The surface this nanobody covers is a patch of helices and connecting loops on the mitochondrial acyl carrier protein from Dictyostelia.

Target sequence: MIRNTFKLVSNIAVRPAFSSTFVRQPIVASSMMVRNYGSISEKEITDRVIGVVSQYDKVSGKTVTPTTTFKELGLDSLDSADILVAVEEEFGIEIPDEEADKITSCAETISYLRKTPTAK

Starting nanobody: QVQLQESGGGLVQPGGSLRLSCAASGFTVSDYAMSWVRQAPGEGREWVSYIRSKGGTTYYADSVKGRFTIARDNVKNTLYLLMDSLKSDDTAVYYCARGKSARGRRSFRENVAVWGQGTQVTVSS

Structure prediction before any mutation:
Amino acid sequence: MIRNTFKLVSNIAVRPAFSSTFVRQPIVASSMMVRNYGSISEKEITDRVIGVVSQYDKVSGKTVTPTTTFKELGLDSLDSADILVAVEEEFGIEIPDEEADKITSCAETISYLRKTPTAK
Amino acid sequence: QVQLQESGGGLVQPGGSLRLSCAASGFTVSDYAMSWVRQAPGEGREWVSYIRSKGGTTYYADSVKGRFTIARDNVKNTLYLLMDSLKSDDTAVYYCARGKSARGRRSFRENVAVWGQGTQVTVSS
């Protein structure tokens, strides 16, 4: 009987009820915790930041890692700003000037994005 | 048709000031990253300043930081470069440039979609 079908699959055959475990709390309520709602993982953020930095023309052919600094890549202040503009466009956000002035590496860029709930 | 038209260049003495304007048509300047780029005779292009789309945050090459100010006026759909404390090394043709889109290609040197015609700035005593 598939009366409870629906439940089984991810649940595999574990248990039938999705409902009575309400205590599950209304997991629903849990799902409303939008602050931890970030739609992208740290790994995805890292990979996308490295991609953005690696596509920069002055960086072409250089090795970029999650901890690489913009200075190590030979970039001046305007290059760094250009990269951060590209990061903003990649993630659909705006970085305030005072935060942008503090960012000098891939690691700092990744750290900022992890704390930015609107990053897409 | 998308177009950029620079104006405001001229001859000035060292220590002088100029304001360059870049009138834009066919698009809204706040929707794109915009930049000023200069080229001295016999030299490659040098990006001197950026202004971000929307938020309007500004960035400058180290060679002009503290002396130049980029700004935009969304009502007039115009980009500006205020240049103070001009030096002979600032002599160049100055171009206004727009990026290819609000997203996508991110290297500003490879992603310029529209250039203006340029305006000459000459700093000499």

Every structure and every effect on binding described here is computed, not measured. Residues are numbered sequentially along each chain, without an antibody numbering scheme. Mutations are always in the binder, whose variable loops are called CDRs.

## Design 1: Two loops at once

Problem: What does Y50K/A102N/R103K do to the starting nanobody?

Solution: Predicted binding is weaker. CDR2 trades an aromatic ring for a positive charge, while CDR3 gains an amide and swaps one basic residue for another. Neither this design nor the start has a reliable placement on the target, so contacts cannot explain the drop.

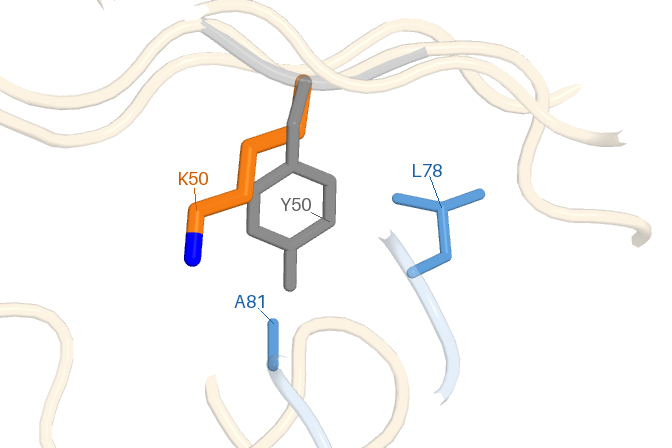
Y50K near target L78 and A81, with the old side chain in gray, the new one in orange and target residues in blue. Dashes in these pictures mark polar contacts in a single prediction; some don't hold up in repeat predictions, and the text doesn't count them.

## Design 2: A larger ring

Problem: How does Y59W, in CDR2, fare?

Solution: Computed binding goes down. Tryptophan is bulkier than tyrosine and lacks its hydroxyl, but without a settled pose we cannot tell which difference matters.

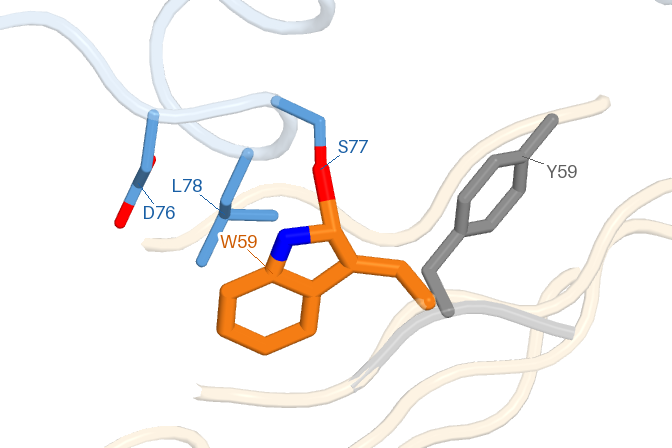
Y59W beside target D76, S77 and L78.

## Design 3: Leucine at 50

Problem: What happens with Y50L?

Solution: It is predicted to be harmless, with no real gain. An aliphatic side chain replaces the CDR2 ring, the pose remains uncertain, and the mutation is not kept.

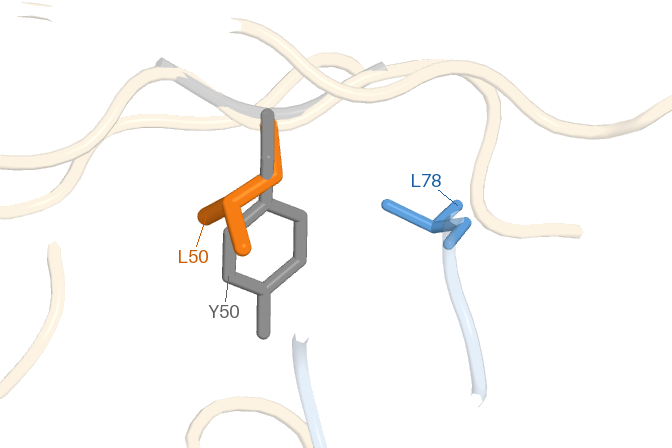
Y50L near target L78.

## Design 4: Lysine at 57

Problem: Does T57K change the picture?

Solution: Predicted binding stays about the same. Replacing a short polar side chain in CDR2 with a long positive one leaves the placement unresolved, and threonine stays.

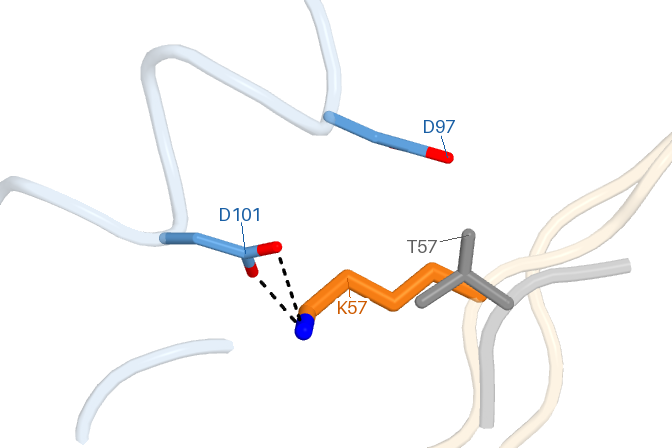
T57K with target D97 and D101.

## Design 5: Glycine at 52

Problem: What is the effect of R52G?

Solution: It is expected to hurt. CDR2 loses a charged side chain and gains backbone flexibility, though there are no dependable contacts to interpret.

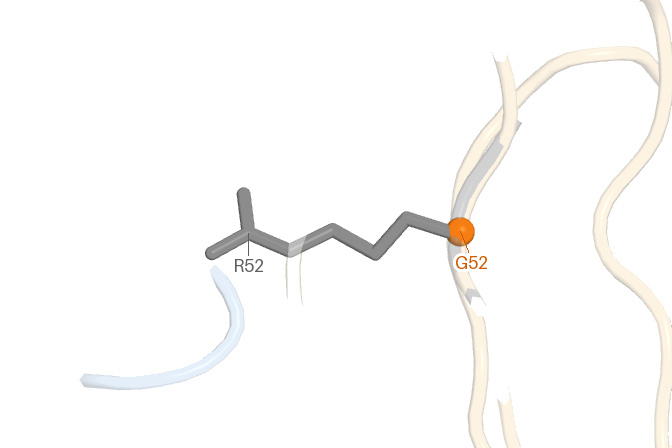
R52G, with no target residue close enough to draw.

## Design 6: Three neighbors in CDR3

Problem: How does R106I/S107D/F108Y compare with the start?

Solution: Computed binding goes down. The loop loses a positive charge and gains a negative one, along with a ring hydroxyl. The pose is still uncertain, and no single mutation can be blamed.

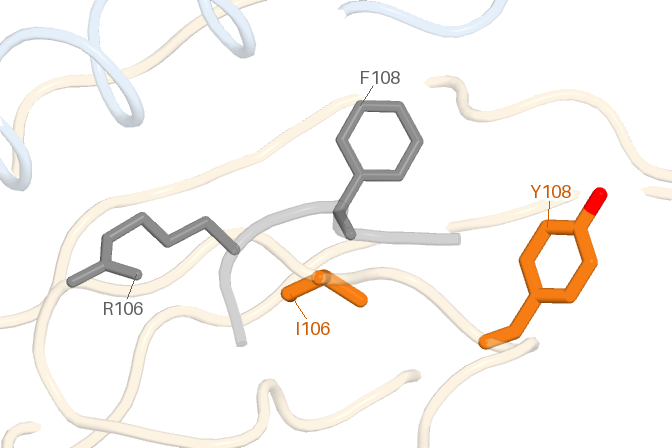
R106I and F108Y, with no target residue in drawing range.

## Design 7: Moving charges around

Problem: What about R52G/K54Y/A102K?

Solution: The combination is predicted to be harmful. It removes two positive charges from CDR2 and adds one to CDR3. R52G may contribute, given its result alone, but no trustworthy pose shows how.

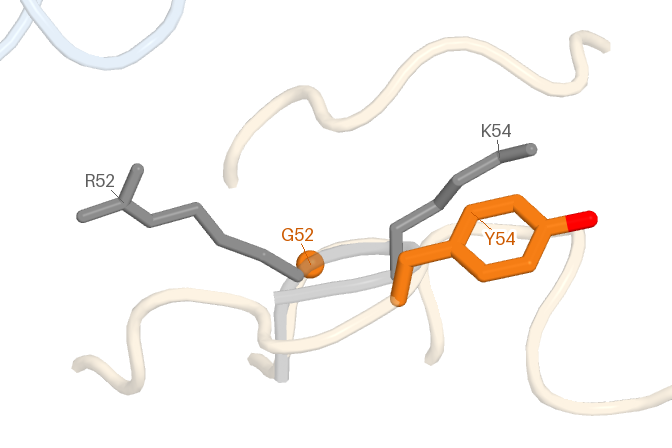
R52G and K54Y, with no target residue near enough to show.

## Design 8: Isoleucine at 106

Problem: What does R106I do by itself?

Solution: Computed binding hardly moves, and this charged-to-hydrophobic swap is not kept. The placement remains unclear, but the result suggests that design 6's drop involves S107D, F108Y or the combination.

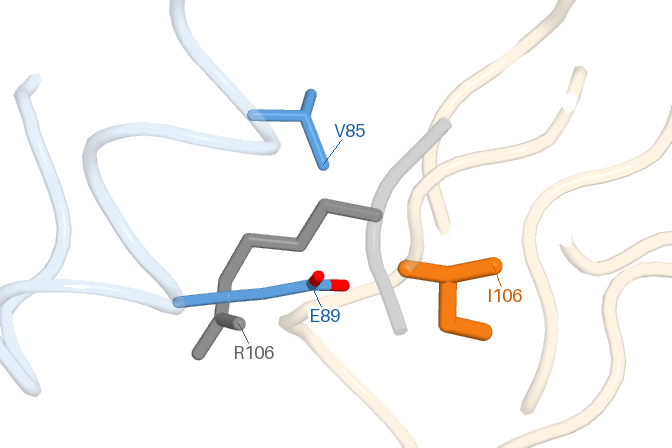
R106I near target V85 and E89.

## Design 9: Glycine, proline and alanine

Problem: Does R52G/S53P/S107A help or hurt?

Solution: It is expected to hurt. Flexible glycine and rigid proline now sit together in CDR2, and CDR3 loses a hydroxyl. Again, no reliable interface offers an explanation.

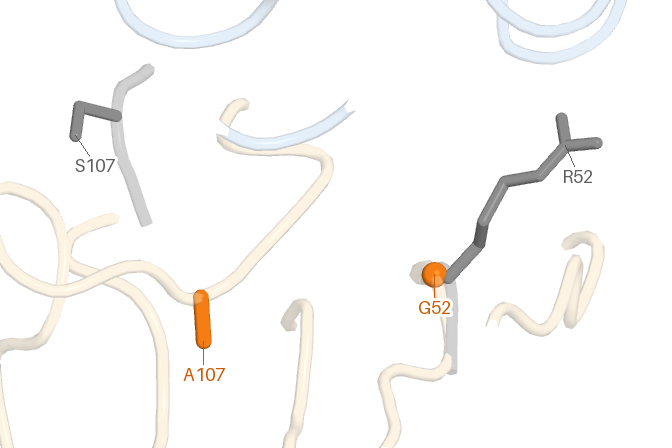
R52G and S107A, without any target residue close enough to draw.

## Design 10: Arginine at 108

Problem: How does F108R turn out?

Solution: Predicted binding is weaker. A hydrophobic CDR3 ring becomes a flexible, charged chain, with the pose still unresolved. The starting nanobody remains the best design so far.

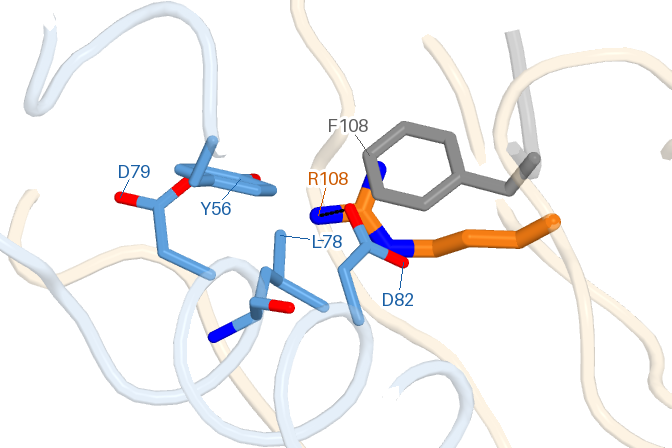
F108R among target Y56, L78, D79 and D82.

## Design 11: Three polar substitutions

Problem: What follows from T57N/G99H/S101D?

Solution: Computed binding goes up sharply, and the nanobody now has a well-defined pose. In CDR2, N57 rests against target D97 and hydrogen bonds to its backbone and to target D101. Asparagine's neutral amide can donate hydrogen bonds, which suits such oxygen-rich partners.

The binder's H99 and D101, in CDR3, make no lasting target contact but might shape the loop, so N57 cannot take sole credit. All three mutations are carried forward.

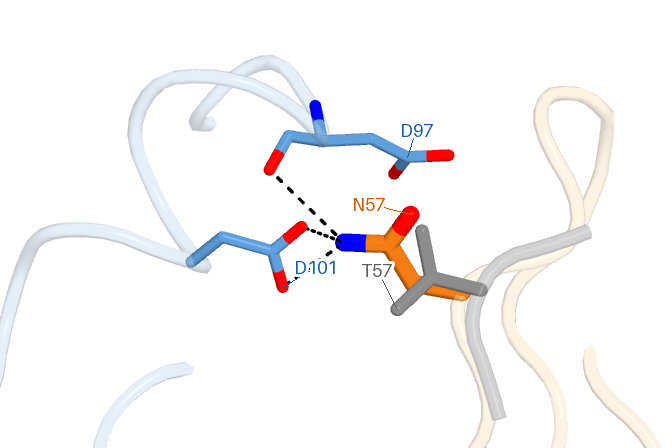
T57N beside target D97 and D101.

## Design 12: Glutamate at 57

Problem: What does N57E do to the new best design so far?

Solution: Predicted binding is much weaker. The defined pose disappears, and with it the hydrogen bonds to target D97 and D101. Glutamate's charged side chain cannot donate those bonds and is probably repelled by both aspartates. Charge may not be everything, since lysine here did not improve the start.

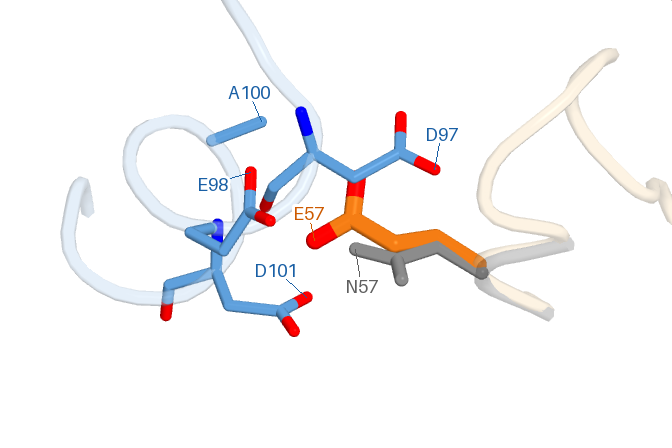
N57E laid onto the earlier pose, near target D97, E98, A100 and D101.

## Design 13: Arginine at 102

Problem: How does A102R, in CDR3, fare?

Solution: It is predicted to be helpful, and it is kept. Neither alanine nor arginine touches the target consistently, but binder R106 gains packing against target E89. The benefit may be indirect, through a shifted loop or general attraction to an acidic surface.

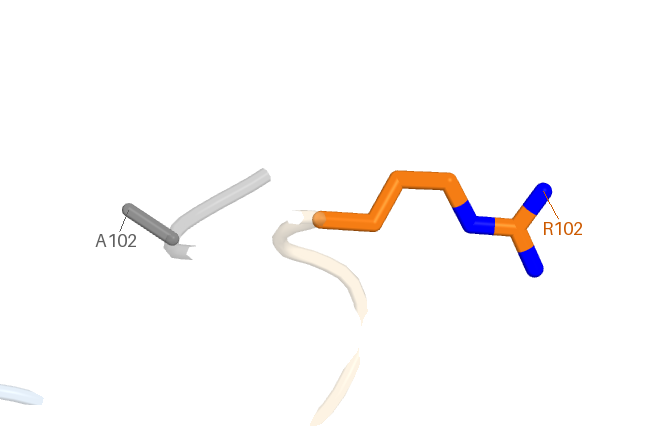
A102R, with no target residue within drawing distance.

## Design 14: A ring and two arginines

Problem: What is the result of Y59H/R105L/R109K?

Solution: Computed binding goes down steeply. In CDR3, R109 hydrogen bonds to target Y56 and forms salt bridges with target D79 and D82. Lysine keeps only the D79 bridge, while still sitting near the target's positive K58. Position 105 just grazes target V85 and E89 either way.

In CDR2, H59 preserves tyrosine's packing against target S77, L78 and A81 and adds hydrogen bonds to S77, but binder Y60 loses its backbone bond to that serine. Binder R102 gains a salt bridge to target E88. Losing R109's broad, multi-partner tip is a plausible cause of the drop, though no mutation is isolated here.

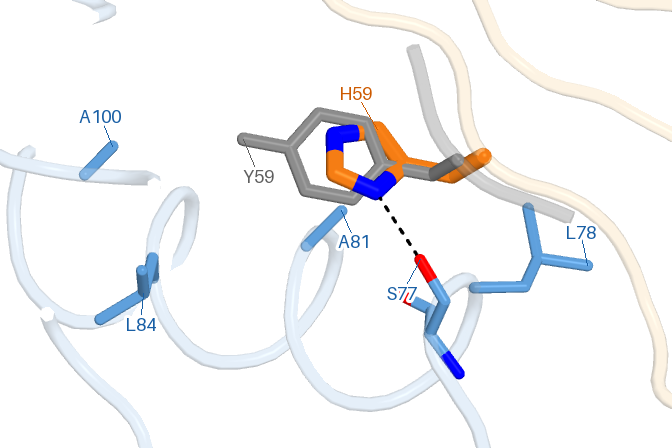
Y59H with target S77, L78 and A81.

## Design 15: Position 52 revisited

Problem: What does R52G do in the current background?

Solution: It is expected to hurt badly. R52 forms salt bridges with target E88 and D97 and a hydrogen bond to the backbone of target I95, none of which glycine retains.

Binder Y50, G56 and R106 also lose contacts with target A81, D97 and A86, respectively, although binder F108 picks up target L78. The spread of losses suggests that R52 anchors the wider interface.

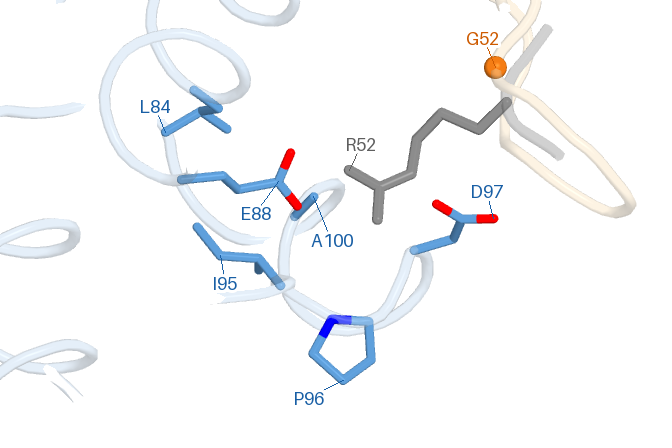
R52G facing target E88, I95 and D97.

## Design 16: One hydroxyl

Problem: How much does F108Y matter?

Solution: Predicted binding is far weaker. F108 lies against target A81, D82 and V85, and its backbone hydrogen bonds to D82. With tyrosine, the nanobody can no longer be placed reliably. The site probably favors a nonpolar ring, which also fits the earlier F108R result.

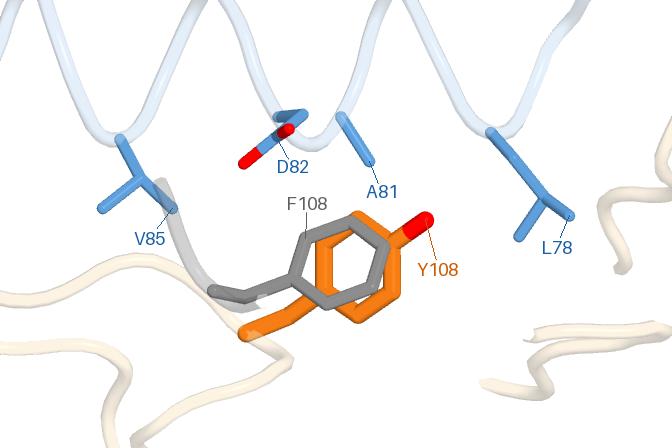
F108Y among target L78, A81, D82 and V85.

## Design 17: Serine at 100

Problem: What happens with K100S, in CDR3?

Solution: Computed binding goes up, and the mutation is kept. Neither residue holds a contact with the target, but binder F108 now packs against target L78. A smaller side chain may let the loop settle differently, though the contacts do not establish this.

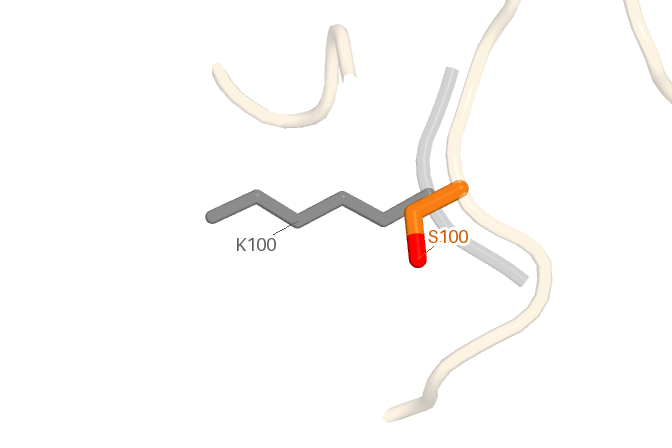
K100S, with no target residue close enough to appear.

## Design 18: A charge reversal

Problem: What does R106E do?

Solution: It is predicted to be very harmful. In CDR3, R106 lies along target A86, E89 and E90 and forms a salt bridge with E90. Glutamate keeps none of this, probably because the acidic patch repels it.

Binder R105 now reaches target Q55 and E90, while binder G55 loses its backbone bond to target D97. R106I may have been tolerated earlier because the start had no defined interface to lose.

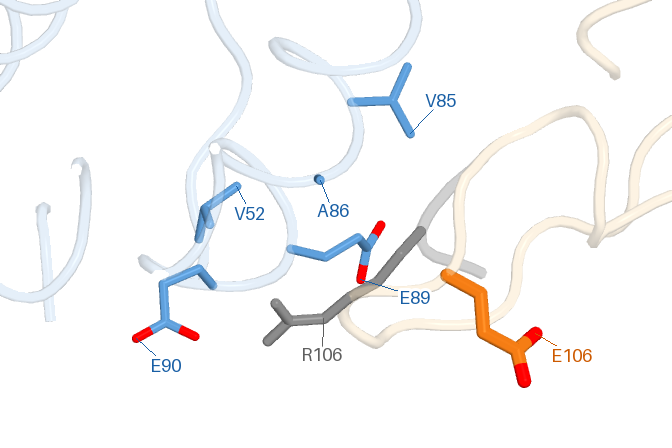
R106E near target A86, E89 and E90.

## What this target wants

The best design overall is design 17, carrying T57N/G99H/K100S/S101D/A102R. Its predicted binding is far stronger than the start's, and its interface is modelled with confidence.

Final sequence: QVQLQESGGGLVQPGGSLRLSCAASGFTVSDYAMSWVRQAPGEGREWVSYIRSKGGNTYYADSVKGRFTIARDNVKNTLYLLMDSLKSDDTAVYYCARHSDRRGRRSFRENVAVWGQGTQVTVSS

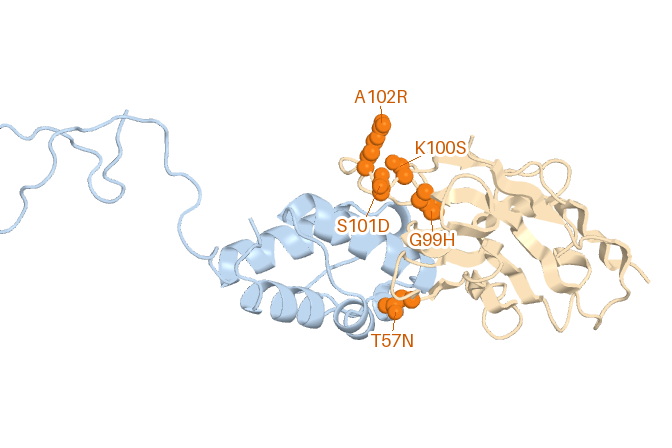
The final complex, with the target in pale blue, the binder in pale orange and side chains that differ from the start as orange spheres.

The predictions favor arginines that meet the target's acidic residues directly: binder R52 with target E88 and D97, R103 with E89, R106 with E90, and R109 with D79 and D82. They also favor neutral hydrogen bond donors, with binder N57 at target D97 and D101, and binder S107 at target D82. Backbone bonds from binder G55, G56, Y60, D62 and G104 complete the polar network.

Around target L78 and A81, the favored design packs three aromatic rings, Y50, Y59 and F108, with phenylalanine preferred to tyrosine at 108.

The predictions argue against glutamate at binder positions 57 and 106, removing the side chain at 52, adding polarity at 108 and, less certainly, lysine at 109. Away from direct contact they give no simple rule for charge: adding a positive residue at 102 and removing one at 100 are both expected to help.